A site made partly of helix and partly of loop poses a mixed chemical problem: a binder must cover aromatic and aliphatic side chains while accommodating the charged and polar groups between them. Here the site belongs to a HigA-family addiction module antidote protein from Candidatus Tokpelaia sp., and the binder is a 94-residue helical minibinder. All structures and binding changes described are computational predictions, not observations.

Target sequence: MARRIVPNYHPGEVLQARYLFPAGLSAYALARKLHVSPSRIERIIAGRLPVTIDTALRLARFFDMDPHYWLQLQQDFDLSRISISMQTILAEIRPLNYS

Starting binder: SKGYIKLTPADKKLIKELKKAAKEFEEEQSSPENALAVDVFNAFVARSEEIIRQKGIKGFTKDQKAFMKKFLRNLADFSPAAARLLKAVEKAVP

In silico complex, binder last:
């Protein structure tokens, strides 16, 4: 029996599981390093706040990585979440030159 | 040594479960679209093992224990390996 594909992560889950936990960093410690409020980081980790361009740049600088990493994760999550809720309306939009 | 402690039998058992779960999870999620999930799971397992080798199971903080259980619970419906590891973690780090 085929296994179900793991859903796209919210970028905050990746931040916590791939970067904070393995580095032994708390959300509070990260916020101080990034010069942002702890609430911003806590809300991102909880999935209640998106990773904005501002946050992606700060994360990328701190972790020495391409900010597109964080922006792509956010886009992939948003597409997976929003596309399901939009299925009916998208079906009502005809592609150009639909025959 | 690199600051590693002498491991108890419980420490060794949980390390064995962590390594087994990493192998099984990678096998379960072998498709290219799951590469991020495998990378994340491997990083989780590697850090968990390192904490045990440095401080023992009792060295997990309250926040680390809570995160480990939440992380595995979120995967348990999609991964038998994560579900089995969750049970082992709940037993070893109540």
């Amino acid at each position: 029996m085929a296994r179900r594909i793991v859903p796209n992560y919210h970028p905050g889950e990746v931040l916590q599981a791939r970067y904070l936990f393995p580095a032994g960093l708390s959300a509070y410690a990260l916020a101080r390093k990034l010069h942002v409020s702890p609430s911003r980081i806590e809300r991102i980790i909880a999935g209640r706040l998106p990773v904005t361009i501002d946050t992606a740049l700060r994360l990328a600088r701190f972790f020495d990585m391409d900010p597109h990493y964080w922006l792509q994760l956010q886009q992939d999550f948003d597409l997976s979440r929003i596309s399901i809720s939009m299925q009916t309306i998208l079906a009502e939009i005809r592609p150009l030159n639909y025959s | 040594s690199k600051g590693y402690i002498k491991l108890t039998p419980a420490d060794k058992k949980l390390i064995k479960e962590l390594k087994k779960a990493a192998k099984e999870f990678e096998e379960e999620q072998s498709s290219p679209e799951n590469a991020l999930a495998v990378d994340v799971f491997n990083a989780f397992v590697a850090r968990s093992e390192e904490i045990i080798r440095q401080k023992g199971i009792k060295g997990f903080t309250k926040d680390q224990k809570a995160f480990m259980k939440k992380f595995l619970r979120n995967l348990a419906d999609f991964s038998p390996a994560a579900a089995r590891l969750l049970k082992a973690v709940e037993k070893a780090v109540p």

The binder meets the target mainly through its second and third helices. Each mutant derives from the running best, initially this starting design, and every change is in the binder.

The change p.Glu49Ile replaces an acid in helix 2 that has no lasting contact with the target. The predicted affinity of this mutant, set against the running best, comes out about even. Isoleucine is no more engaged than glutamate, which probably explains why removing the charge matters so little. Glu49 stays.

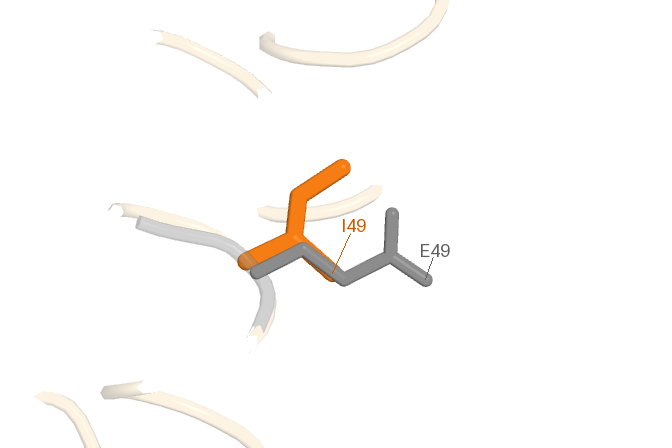
Close-up of p.Glu49Ile, old side chain gray and new orange; target residues, blue in close-ups, are too distant to appear. Here and below, any dashes link polar atoms that lie close in one sampled model; the text counts only contacts that most of the models share.

In p.Ala37Ile, a branched side chain replaces a helix 2 methyl group that grazes target Val6 and Tyr9. The binder with this change is a weaker predicted hit than the running best. Ile37 rests against target Tyr9, but binder Val40 leaves that ring and meets target Arg18. The added bulk seems to displace existing packing, and the change is dropped.

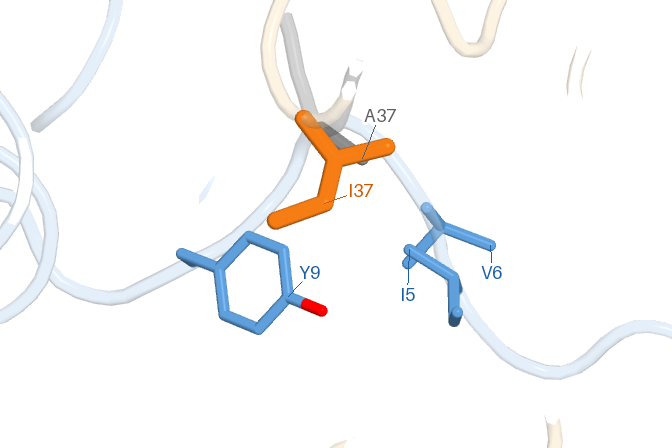
The change p.Ala37Ile beside target Ile5, Val6 and Tyr9.

The change p.Phe67His alters a helix 3 ring that lies across target Gln16, Ala17 and Phe21. As long as it is included, the binder is expected to underperform the running best by a wide margin. No reliable bound arrangement emerges. Histidine is aromatic but smaller and more polar, so it is plausibly a poor cover for the target's methyl and phenyl groups. Phe67 stays.

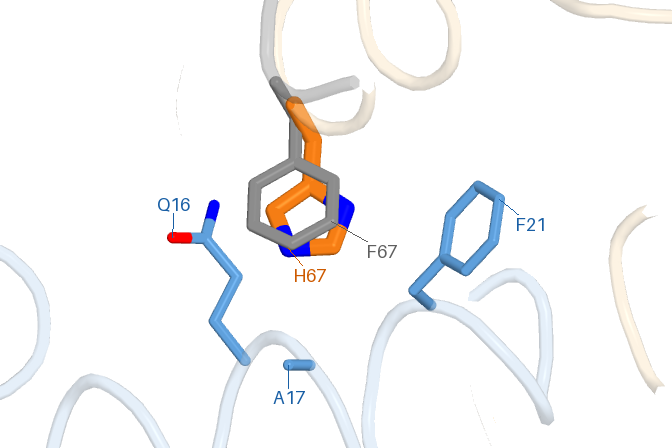
The change p.Phe67His with target Gln16, Ala17 and Phe21.

The mutant p.Val40Trp/p.Phe44Ile/p.Met68Val enlarges a valine that sits against target Tyr9 and Ala17 and shortens side chains bordering target Phe21. Its computed affinity comes out far behind the running best, and its position on the target is uncertain. Crowding by tryptophan or lost cover around target Phe21 could be responsible; the changes cannot be separated, and none is kept.

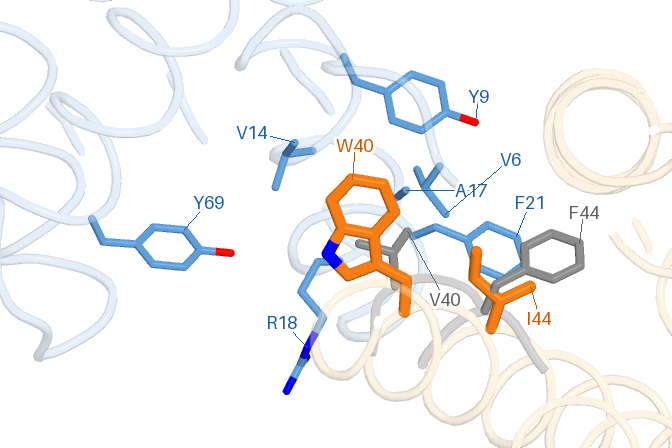
The changes p.Val40Trp/p.Phe44Ile among target Val6, Tyr9, Val14, Ala17, Arg18, Phe21 and Tyr69.

With p.Arg47Gln, helix 2 gives up an arginine that hydrogen-bonds to the backbone of target Phe21 and lies along Phe21 and Pro22. The result is a far weaker modelled hit than the running best. Gln47 keeps the packing but not the hydrogen bond, which passes to binder Gln64, now also touching target Gly24. Binder Asp39 and Val40 lose their packing against target Arg18 and Ala17, respectively. Arginine's reach may hold the helix in register, and it is retained.

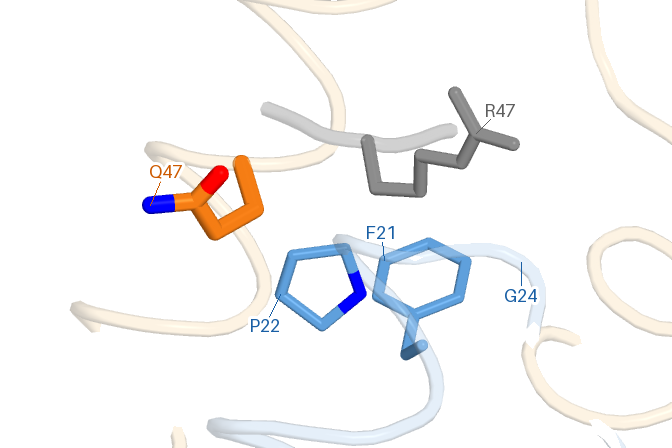
The change p.Arg47Gln near target Phe21, Pro22 and Gly24.

The mutant p.Ala43Ile/p.Phe44Met/p.Gln64Trp alters an alanine set against target Arg18, along with residues that flank target Phe21. With these changes included, the binder is predicted to fall far short of the running best. Its contacts cannot be assigned with confidence. Isoleucine or tryptophan may need more room than is available, or flexible methionine may substitute poorly for a flat ring. The set is discarded.

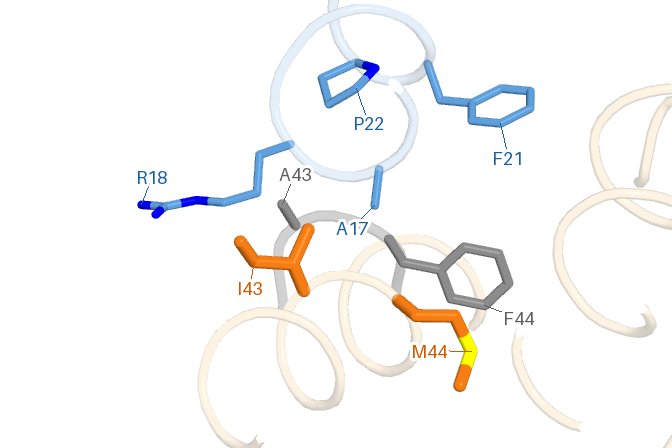
The changes p.Ala43Ile/p.Phe44Met with target Ala17, Arg18, Phe21 and Pro22.

In p.Gln64Asn/p.Leu75Asn/p.Glu90Lys, the outgoing glutamine touches target Phe21, the leucine touches target Val6, and the helix 4 glutamate has no regular target partner. The predicted affinity, set against the running best, comes out ahead. In helix 3, Asn75 hydrogen-bonds to target Tyr9, while Asn64 only brushes target Phe21. Binder Asn34 now meets target Val6, and binder Leu36 eases away from target Tyr9. A polar partner for the tyrosine is an attractive explanation, although no change is tested alone. This mutant becomes the running best.

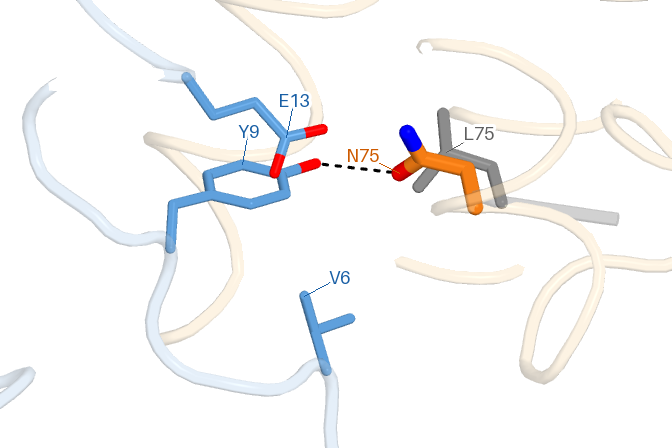
The change p.Leu75Asn with target Val6, Tyr9 and Glu13.

The mutant p.Asn34Lys/p.Phe67Met/p.Phe71Lys replaces the asparagine on target Val6, the ring over target Gln16, Ala17 and Phe21, and the ring against target Glu13 and Ala17. This binder is a much weaker predicted hit than the running best, with no dependable placement. Lysine could in principle pair with target Glu13, but losing aromatic cover and bringing charge to nonpolar surface may cost more. None of the changes is carried forward.

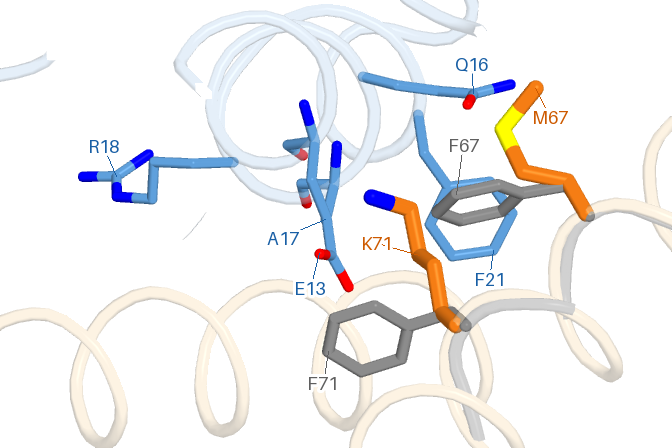
The changes p.Phe67Met/p.Phe71Lys, laid onto the earlier design's pose, with target Glu13, Gln16, Ala17, Arg18 and Phe21.

The change p.Leu36Phe enlarges a helix 2 residue that skims target Tyr9, Val14, Tyr69 and Leu73. As long as it is present, the binder is expected to underperform the running best. Phe36 presses against those same residues, while binder Phe78 loses target Val6. The contacts do not readily explain the result; perhaps the rigid ring fits only with strain. Leu36 stays.

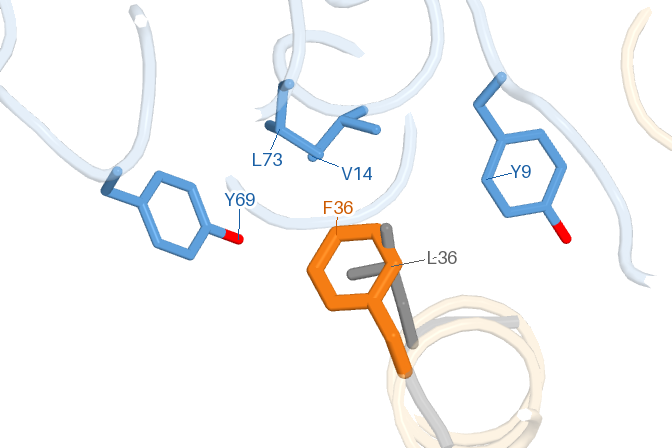
The change p.Leu36Phe among target Tyr9, Val14, Tyr69 and Leu73.

The change p.Asn34Gly removes a side chain that leans on target Val6 from early in helix 2. The computed affinity of this mutant comes out ahead of the running best. Glycine itself scarcely reaches the valine, but binder Glu33 takes up that contact, binder Ala37 settles on target Pro7, and binder Val40 meets target Val14. Binder Phe78 loses target Val6 here too. Removing the side chain apparently lets the helix seat more closely, and the mutant becomes the running best.

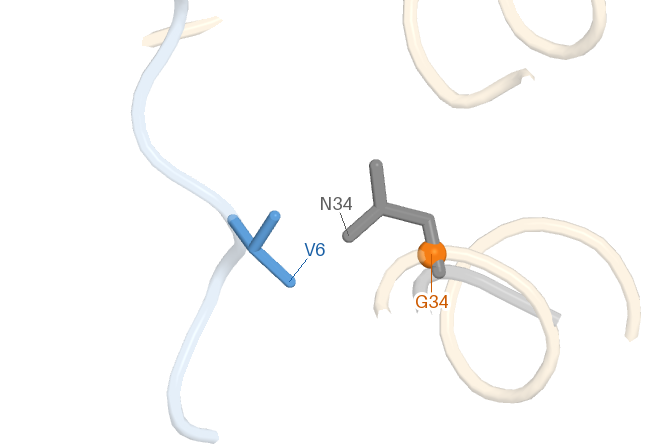
The change p.Asn34Gly beside target Val6.

The mutant p.Glu33Asp/p.Leu36Ala/p.Pro80Ser shortens the glutamate on target Val6, trims the leucine skimming target Tyr9, Val14, Tyr69 and Leu73, and replaces a helix 4 proline outside the interface. It is a far weaker modelled hit than the running best. Asp33 still touches target Val6, whereas neither Ala36 nor Ser80 engages the target. Leucine's light cover may matter, or proline may support the fold, but the contacts leave so large a loss unexplained. The set is dropped.

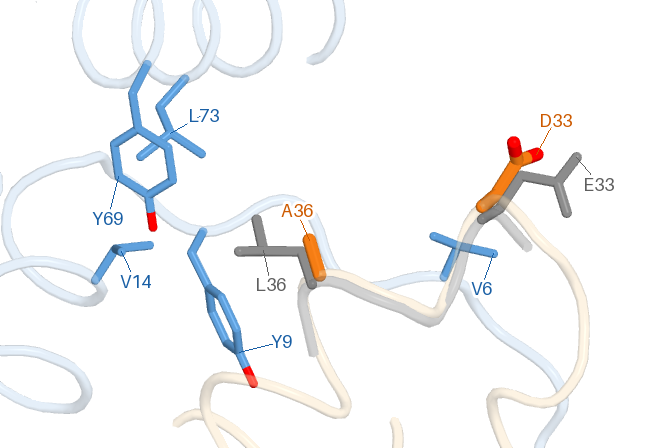
The changes p.Glu33Asp/p.Leu36Ala with target Val6, Tyr9, Val14, Tyr69 and Leu73.

In p.Gln29Phe, a ring replaces a loop glutamine in glancing contact with target Ile5, Val6 and Pro7. With this change included, the binder is predicted to track the running best closely. Phe29 lies against target Arg4, Val6 and Pro7, but binder Glu33 surrenders that valine. The gain and loss seem to cancel, and Gln29 stays.

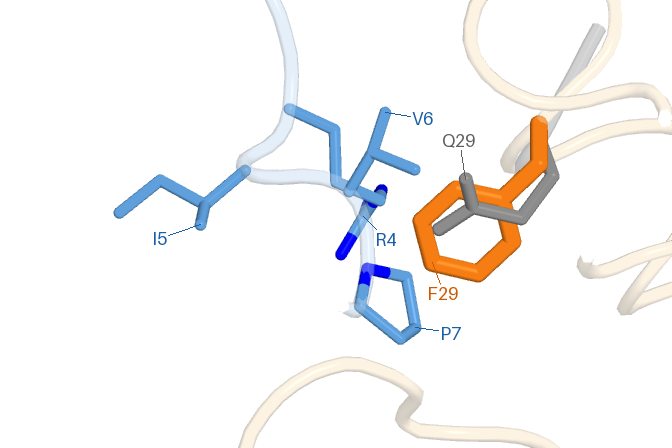
The change p.Gln29Phe with target Arg4, Ile5, Val6 and Pro7.

The mutant p.Gln29Glu/p.Val40Ile/p.Ser48Lys alters the same loop glutamine, the valine seated on target Tyr9 and Val14, and a serine that grazes target Phe21. Its predicted affinity, set against the running best, comes out far behind, and no trustworthy complex is obtained. Even one extra carbon may crowd position 40, though the new charges beside nonpolar target residues are equally plausible causes. None is kept.

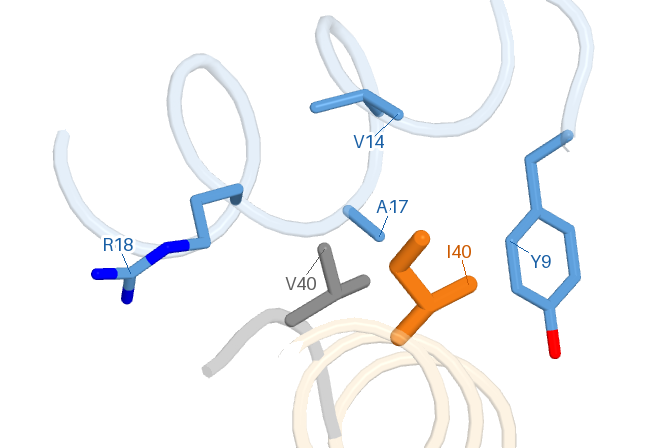
The change p.Val40Ile among target Tyr9, Val14, Ala17 and Arg18.

The change p.Thr8Ser takes a methyl group from a loop residue with no persistent target contact. The resulting binder is computed to be a comparable hit to the running best. Serine preserves the hydroxyl and also stays clear of the target, so the interface presumably feels little difference. Thr8 is retained.

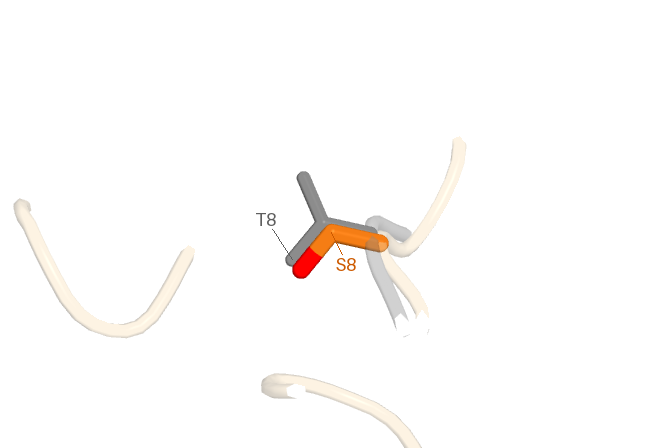
The change p.Thr8Ser, with no target residue near enough to draw.

In p.Glu33Ala/p.Asp39Tyr/p.Asn75Ile, the outgoing glutamate touches target Val6, the aspartate forms a salt bridge with target Arg18, and the asparagine hydrogen-bonds to target Tyr9. As long as these changes are included, the binder is expected to underperform the running best severely. Its bound geometry is unresolved. Tyrosine lacks the charge for the salt bridge and isoleucine has no hydrogen-bonding side chain, so lost polar pairing is a likely cause, though the shares are unknown. The set is discarded.

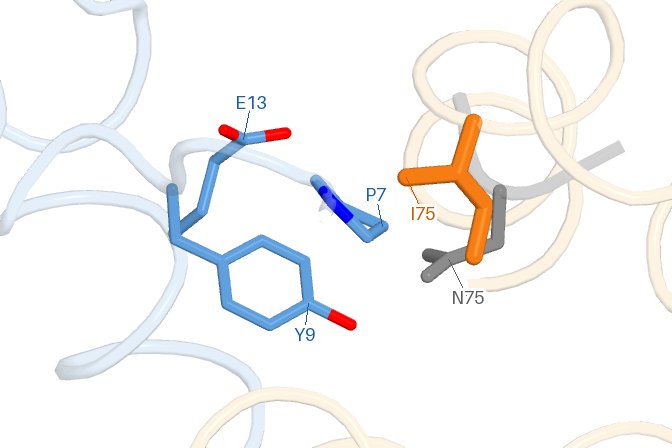
The change p.Asn75Ile with target Pro7, Tyr9 and Glu13.

The mutant p.Ala37His/p.Arg47Tyr/p.Ser48Arg replaces the alanine against target Pro7 and Tyr9, the arginine bonded to the backbone of target Phe21, and the serine at that residue's edge. It is a far weaker predicted hit than the running best and cannot be placed reliably. Bulk at position 37 and loss of Arg47 were each unfavorable earlier, and both may contribute here. The running best stands.

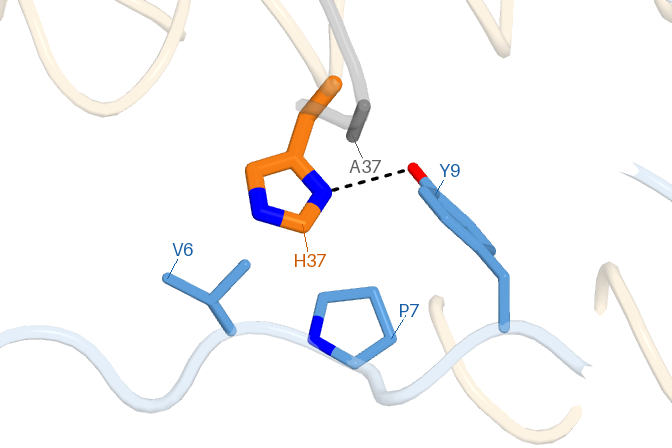
The change p.Ala37His beside target Val6, Pro7 and Tyr9.

The change p.Gly3Asn adds a side chain near the binder's amino terminus, where glycine has no stable target partner. With it included, the binder is expected to track the running best closely. Asn3 likewise stays out of the interface, the probable reason for the tie, and it is not adopted.

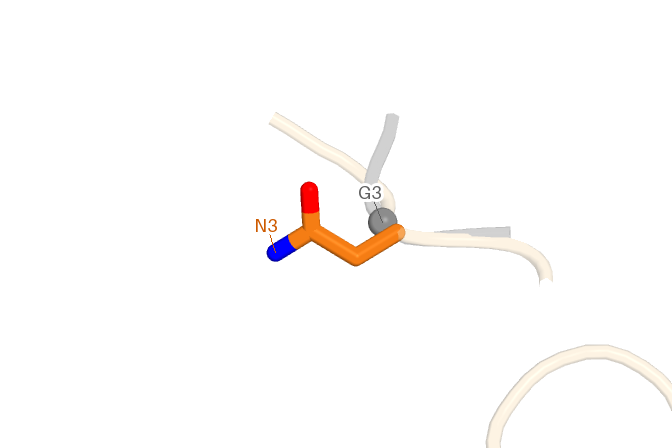
The change p.Gly3Asn, with no target residue within drawing range.

The overall best design carries p.Asn34Gly/p.Gln64Asn/p.Leu75Asn/p.Glu90Lys. It is predicted to bind far better than the start, and its interface is modelled with confidence.

Final binder: SKGYIKLTPADKKLIKELKKAAKEFEEEQSSPEGALAVDVFNAFVARSEEIIRQKGIKGFTKDNKAFMKKFLRNNADFSPAAARLLKAVKKAVP

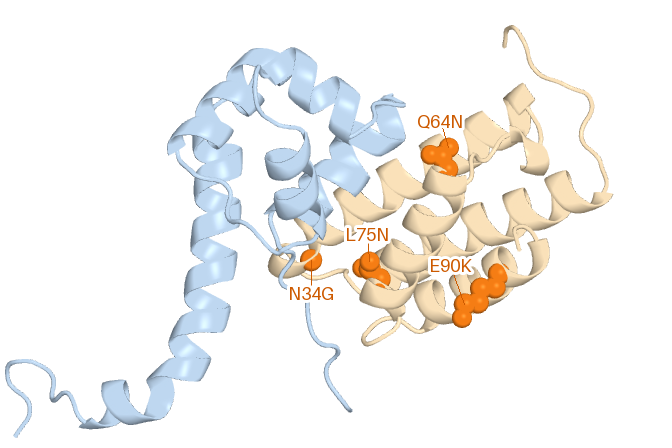
The whole final complex, target pale blue and binder pale orange, with side chains that differ from the start as orange spheres.

The predictions favor a binder that surrounds target Phe21 with nonpolar side chains, here Phe44, Ile51, Phe67 and Met68, and covers target Ala17 with the rings of Phe67 and Phe71. Around this core they favor matched polar groups: binder Arg47 for the backbone of target Phe21, binder Asp39 for target Arg18, and binder Asn75 for target Tyr9. Single changes support Phe67 and Arg47; the other assignments rest on modelled contacts or grouped changes.

Where helix 2 passes target Val6, Pro7 and Tyr9, the predictions favor compact binder residues, namely Gly34, Ala37 and Val40, with leucine rather than phenylalanine at position 36. Single changes away from the interface offer little. The things to avoid are a polar ring at position 67, loss of the polar partners, and extra bulk along this stretch of helix 2, even when it adds contacts.